# Tuning a nanobody against a Geobacter thioesterase

The target, a thioesterase from Geobacter: MNDLFGHIVYSYTRADAINDGVLIDLSERYPEQCGMYRFPVGCTAAVWSLIEHGVAADTGATPAGIVWDILYMSQNYMVARPDEQTVFFDVIIPDARRSKVHRLKAVCHPGDKMEPVITVMLPEED

The starting nanobody, numbered sequentially: QVQLVESGGGLVQPRGSLRLSCAASGFTISNYAMSWYRQAPGKEREMVSTILPSGGSTNYSDSVKGRFTISRDNAKNTVYLHMNSLKPEDTAVYYCNAFRLLNGPWGQGTQVTVSS

Predicted starting complex, target first:
Amino acid sequence: MNDLFGHIVYSYTRADAINDGVLIDLSERYPEQCGMYRFPVGCTAAVWSLIEHGVAADTGATPAGIVWDILYMSQNYMVARPDEQTVFFDVIIPDARRSKVHRLKAVCHPGDKMEPVITVMLPEED
Amino acid sequence: QVQLVESGGGLVQPRGSLRLSCAASGFTISNYAMSWYRQAPGKEREMVSTILPSGGSTNYSDSVKGRFTISRDNAKNTVYLHMNSLKPEDTAVYYCNAFRLLNGPWGQGTQVTVSS
């Protein structure tokens, strides 16, 4: 339940999500790759699972490399479609049988103190 | 092209007031959260205040709560920062910001100087 439904409001924060592993703080782990964005960058556990699977499937893949590819493709699609808060994009990530195209989204939204943050997630997430 | 232009800064005495303006062009602010940042010499840029698209929800850093008021006029494509009870520690260059994935360089900002 999120705080938009008007029932019992749970104060589950971005900091809580990072502590629980539901969100991954990419800016902390991969500051060089995330430097292409002005604001702190994170991803959902679902996206992180895609990254880990890619690394496991390809001996030449690294987490930093896949993070770079994800963020690079998010910006590439934004230049073609200068949409402002959300971008949907495709990125190729290694997979056991063949590298697969994944559709992701990046969203700029308020964090816990209403500071701008960027979260990379699956299209169906939040 | 997307542009945010800050204005309204100046030299003011302690306990004085100023109103900063942020005029946007190249996009319409109505769908975006907007924020003010400031950067004092030798310090990191820090968030001062944020206002959500509807204008009903605002947030302030602890250092400015009760003294500063952020507002927006979507028809004029402009965000304001009303600063009251100014203190020397409010001296900084003030920058406007939009919650966008793609942003150009920070603008020039507007200098606020509160004399000691």

All structures and binding outcomes here were computed, not measured.

## Candidate 1

Think of methionine in place of Phe99, with glutamate in place of Asn103, as a predicted upgrade to binding. In CDR3, Glu103 formed a salt bridge with the target's Arg38, which asparagine had only rested against, and reached Phe39. Met99 kept the target's His109, Pro110 and Pro116 but lost Glu115. The charge pair plausibly outweighed hydrogen bonds lost at binder Thr50 and Asn97, though neither mutation was tested alone. This became the working design.

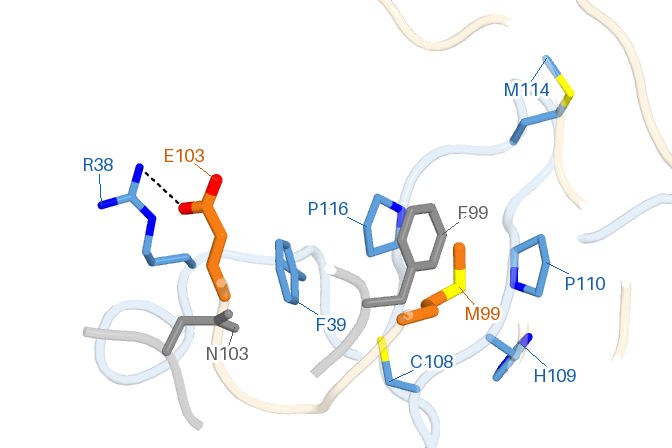
Met99 and Glu103 near target Arg38, Phe39, His109 and Pro116, with old side chains gray, new ones orange and target residues blue. Each close-up shows one of several predicted models, with close polar atoms joined by dashes; the text goes by what most predictions agree on, which may be fewer bonds.

## Candidate 2

Glycine in place of Ala33, and phenylalanine in place of both Met99 and Leu101: a far worse predicted binder. No reliable complex emerged. Leu101 had nestled among the target's Met78, Val87, Ala106, Cys108 and Ile118, where a ring may not fit, but any of the mutations could have contributed.

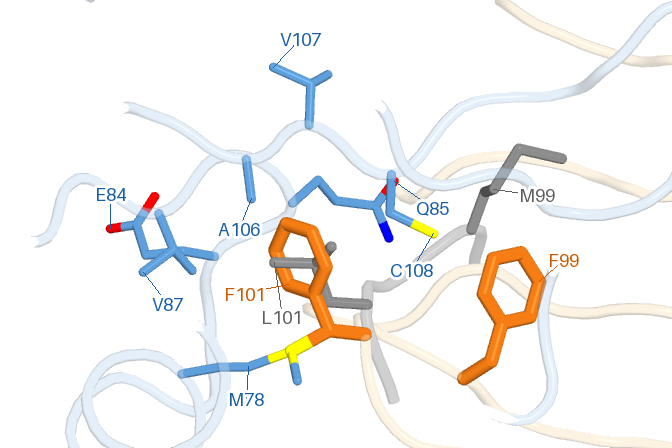
Phe101 and Phe99 with target Met78, Val87, Ala106 and Cys108.

## Candidate 3

Bearing valine in place of Leu101, the nanobody was predicted to bind far less strongly. Its position on the target became uncertain. Valine is also hydrophobic, but it is shorter and branches nearer the backbone, so it probably could not fill leucine's pocket.

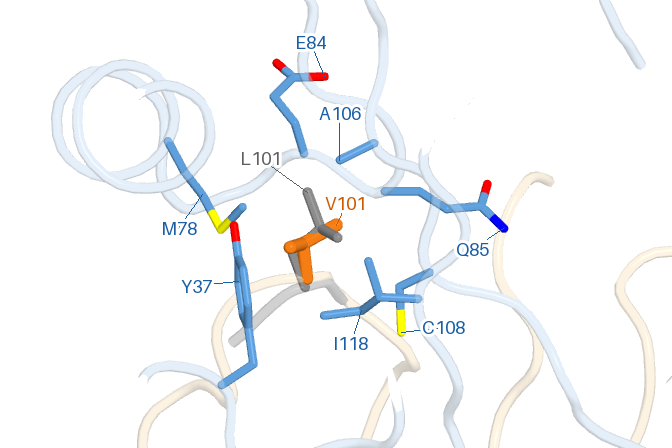
Val101 with target Met78, Ala106, Cys108 and Ile118.

## Candidate 4

Think of tryptophan in place of Met99, isoleucine in place of Leu101 and asparagine in place of Glu103 as a large predicted downgrade. No dependable binding mode remained. Together they added bulk, reshaped the pocket residue and removed the charge facing target Arg38, so the cause was unclear.

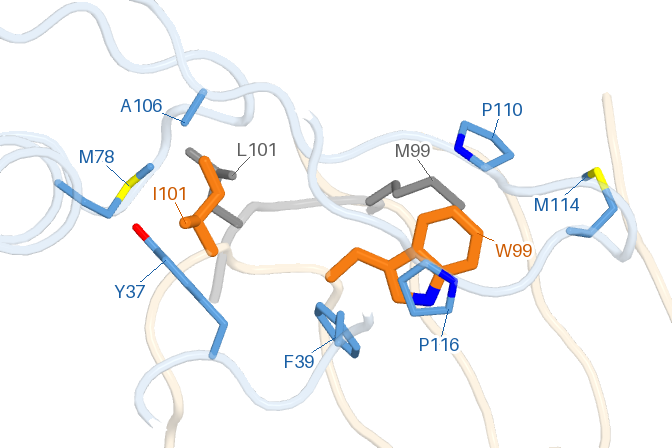
Ile101 and Trp99 with target Met78, Ala106, Pro110 and Pro116.

## Candidate 5

Serine in place of Met99 and aspartate in place of Glu103: a much worse binder in the prediction. The nanobody found no convincing placement. Serine offers little surface to the target's prolines, and aspartate keeps the charge but may fall short of its Arg38.

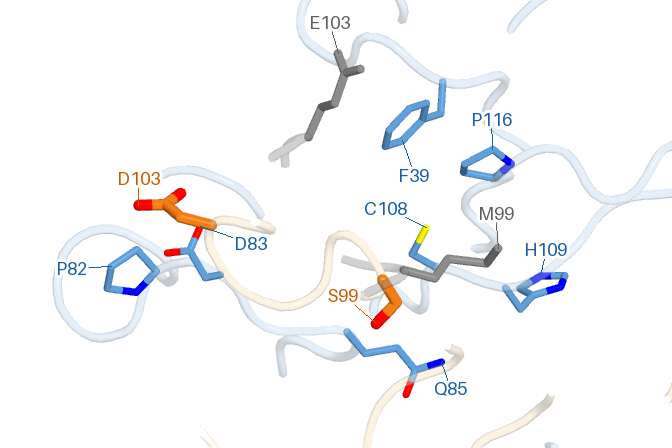
The Ser99 and Asp103 variant laid onto the earlier pose, with target Phe39, His109 and Pro116.

## Candidate 6

Bearing glycine in place of Asn31 and isoleucine in place of Leu101, the nanobody was expected to bind less strongly. In CDR1, residue 31 only grazed target Gln85, before and after. Ile101 kept the backbone hydrogen bond to target Glu84 and gained Tyr37, but lost Val107 and Cys108. That suggested the pocket was sensitive to shape, although glycine may have shared the blame.

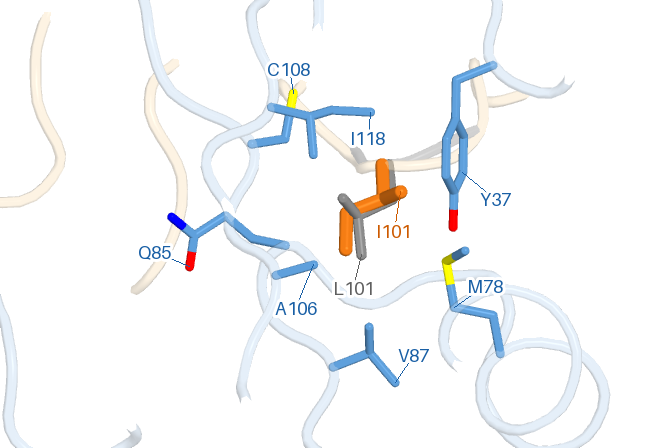
Ile101 with target Tyr37, Met78, Val87 and Cys108.

## Candidate 7

Think of phenylalanine in place of Ala33 as a steep predicted downgrade. Alanine had made no lasting target contact, and the mutant could not be placed with confidence. The ring may have lacked room among these particular neighbours, but the contacts gave no explanation.

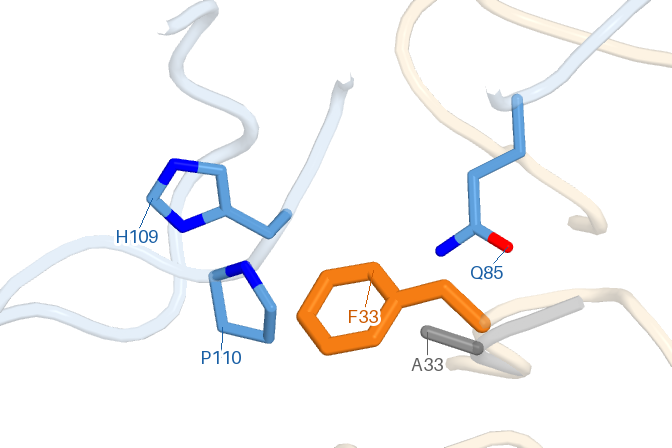
The Phe33 variant laid onto the earlier pose, with target Gln85, His109 and Pro110.

## Candidate 8

Arginine in place of Tyr32: a better predicted binder. Arg32 retained tyrosine's hydrogen bond to the backbone of target Asp83 but gave up its contact with Gln85, while binder Leu102 reached target Pro82. Positive charge probably suited the target's acidic Asp83 and Glu84 loop, although Arg32 formed no salt bridge. This became the working design.

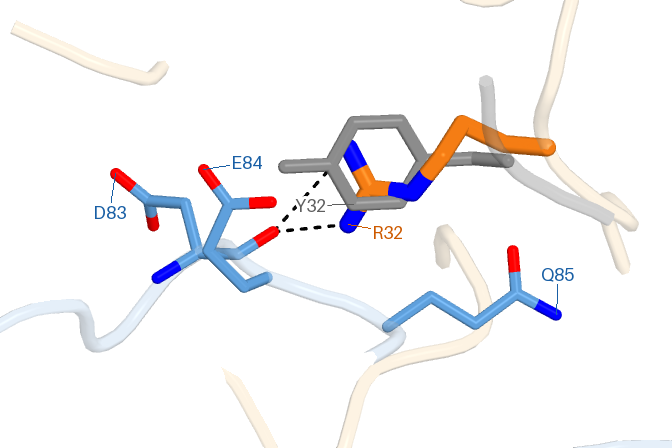
Arg32 with target Asp83, Glu84 and Gln85.

## Candidate 9

Bearing aspartate in place of Thr58, the nanobody bound far less strongly in the model. This CDR2 threonine had merely brushed target Met114, yet no credible complex survived its replacement. So light a contact did not account for the loss.

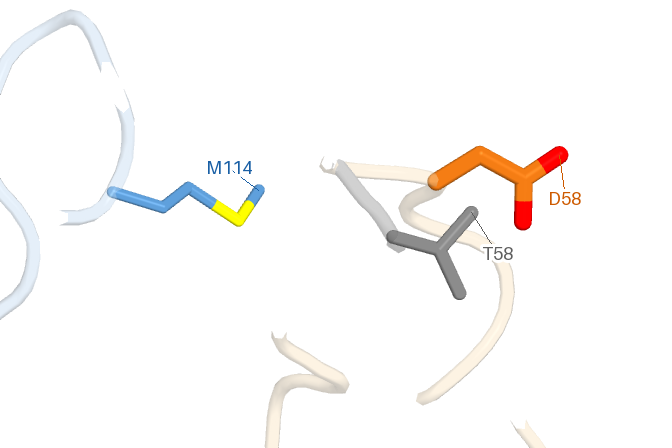
The Asp58 variant laid onto the earlier pose, with target Met114.

## Candidate 10

Think of phenylalanine in place of Ala33, glycine in place of Leu52 and phenylalanine in place of Met99 as a large predicted upgrade. Phe33 lay against the target's His109 and Pro110, and the backbones of binder residues 31 and 33 hydrogen-bonded to target Gln85. Phe99 covered the same target residues as methionine, Cys108, His109, Pro110 and Pro116, while residue 52 let go of Pro110. Binder Arg100 lost a salt bridge to target Asp83.

Phe33 alone had fared badly in candidate 7. Removing Leu52 may have cleared room for it, though Phe99 and the inherited Arg32 could also have mattered. This became the working design.

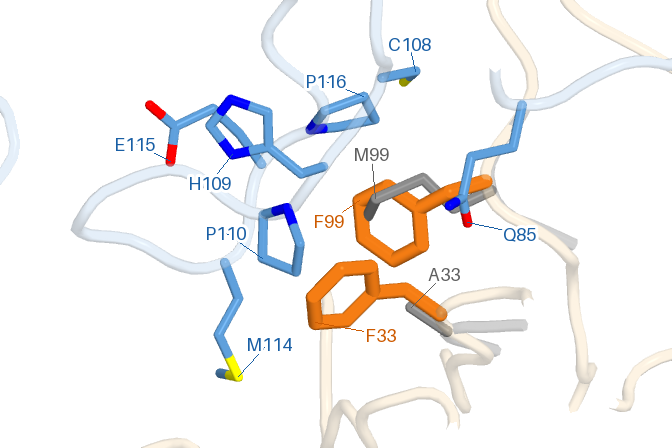
Phe99 and Phe33 with target Gln85, His109, Pro110 and Pro116.

## Candidate 11

Methionine in place of Phe33 and leucine in place of Arg100: a far worse computed binder. No trustworthy arrangement was found. The pair removed both the ring against target His109 and Pro110 and the positive charge beside Asp83, and either loss could have mattered.

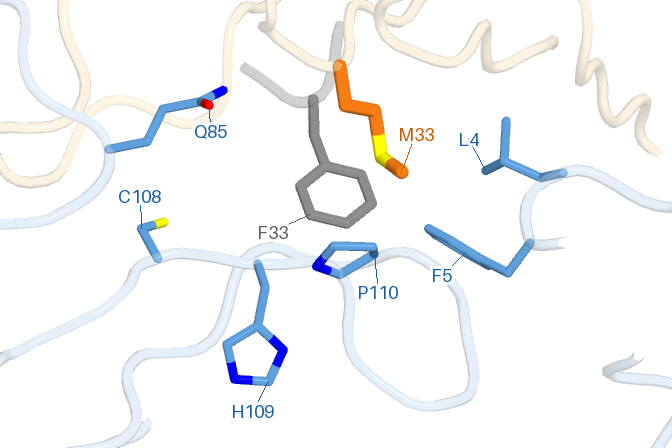
Met33 with target Gln85, His109 and Pro110.

## Candidate 12

Bearing asparagine in place of Phe33, the nanobody was predicted to bind much less strongly. Asn33 added a hydrogen bond to target Gln85 and still touched Pro110, but lost His109. Binder Asn31 also lost its bond to Gln85. New polar contacts apparently could not replace the ring's broad surface.

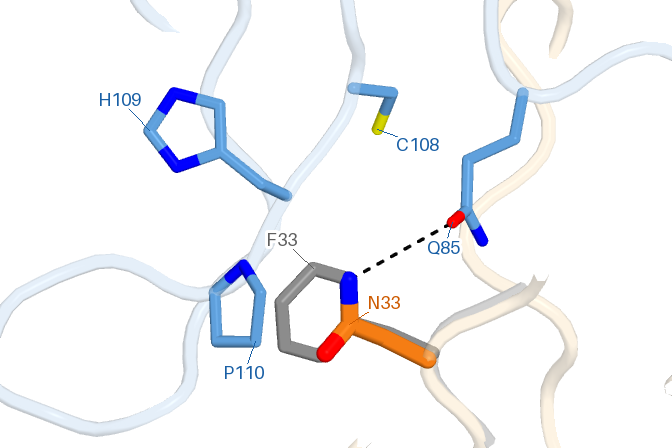
Asn33 with target Gln85, His109 and Pro110.

## Candidate 13

Think of serine in place of Phe33 as a major predicted downgrade. The binding mode became uncertain. With Leu52 already gone, a small polar residue probably left the target's His109 and Pro110 poorly covered.

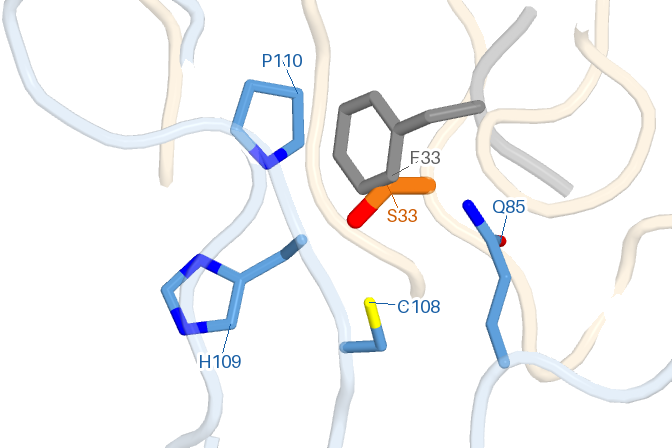
Ser33 with target Gln85, His109 and Pro110.

## Candidate 14

Aspartate in place of Thr50 and valine in place of Leu101: a far worse predicted binder. Asp50 kept threonine's contacts but set a charge against the target's nonpolar Pro110 and Met114. Val101 held its backbone bond to target Glu84 yet lost Thr86, Ala106, Val107, Cys108 and Ile118. That retreat fitted candidate 3, leaving aspartate's own cost unknown.

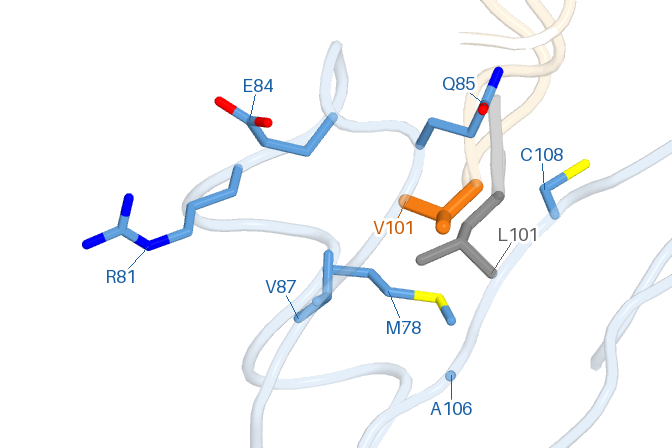
Val101 with target Met78, Val87, Ala106 and Cys108.

## Candidate 15

Bearing glycine in place of Asn31, the nanobody was expected to bind less strongly. The backbone hydrogen bond from residue 31 to target Gln85 disappeared, although binder Phe33 and Phe99 gained contact with that glutamine. Glycine can make the same bond, so its flexibility may have loosened CDR1.

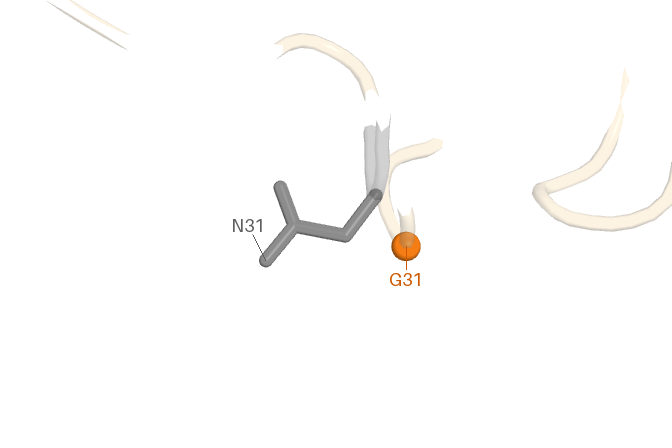
Gly31, with no target residue close enough to be drawn.

## Candidate 16

Think of serine in place of Arg100 and proline in place of Leu101 as a large predicted downgrade. Ser100 traded contact with target Asp83 for a hydrogen bond to the backbone of Pro82. Pro101 lost much of the pocket and the backbone bond to target Glu84, which proline has no amide hydrogen to donate. These were the likelier causes, though the mutations were not separated.

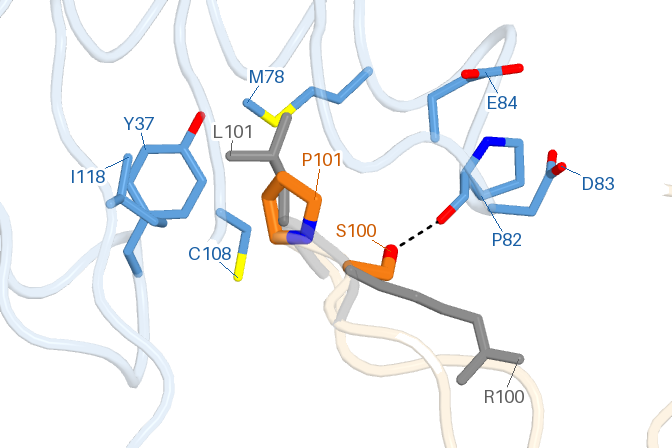
Pro101 and Ser100 with target Met78, Pro82, Asp83 and Glu84.

## Candidate 17

Tryptophan in place of Phe99: a much worse predicted binder. No well-defined complex formed. The space beside the target's Cys108, His109, Pro110 and Pro116 had accepted phenylalanine and methionine, but was probably too tight for a double ring.

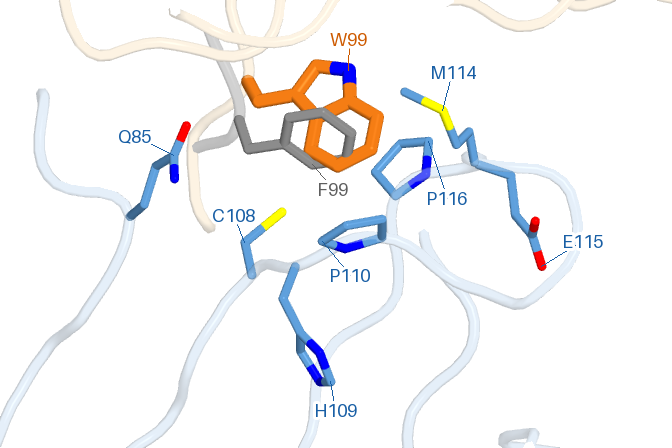
Trp99 with target Cys108, His109, Pro110 and Pro116.

## The final design

Candidate 10 was best overall, with a confidently modelled interface and far better predicted binding than the start. It carried arginine in place of Tyr32, phenylalanine in place of Ala33, glycine in place of Leu52 and glutamate in place of Asn103, with Phe99 restored.

Its sequence: QVQLVESGGGLVQPRGSLRLSCAASGFTISNRFMSWYRQAPGKEREMVSTIGPSGGSTNYSDSVKGRFTISRDNAKNTVYLHMNSLKPEDTAVYYCNAFRLLEGPWGQGTQVTVSS

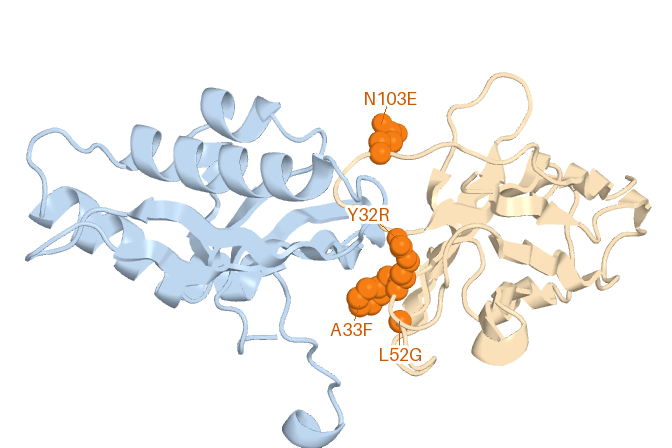
The final complex, with the target pale blue, the binder pale orange and side chains that differ from the start as orange spheres.

## What this target wants

The predictions favored leucine at binder position 101, filling the pocket between the target's helical Met78 and its strand residues Val87, Ala106, Cys108 and Ile118, with a backbone bond to Glu84. Every candidate that replaced it did worse.

Over the target's His109 and Pro110, they favored phenylalanine at binder positions 33 and 99, though Phe33 helped only in a design that also had Gly52, Phe99 and Arg32. At the edges, they favored complementary charge: binder Arg32 beside the target's acidic loop, and binder Glu103 facing target Arg38. Binder Asn31 was worth keeping next to target Gln85.

The predictions argued against small polar residues at binder position 33, tryptophan at 99, glycine at 31 and aspartate at 58.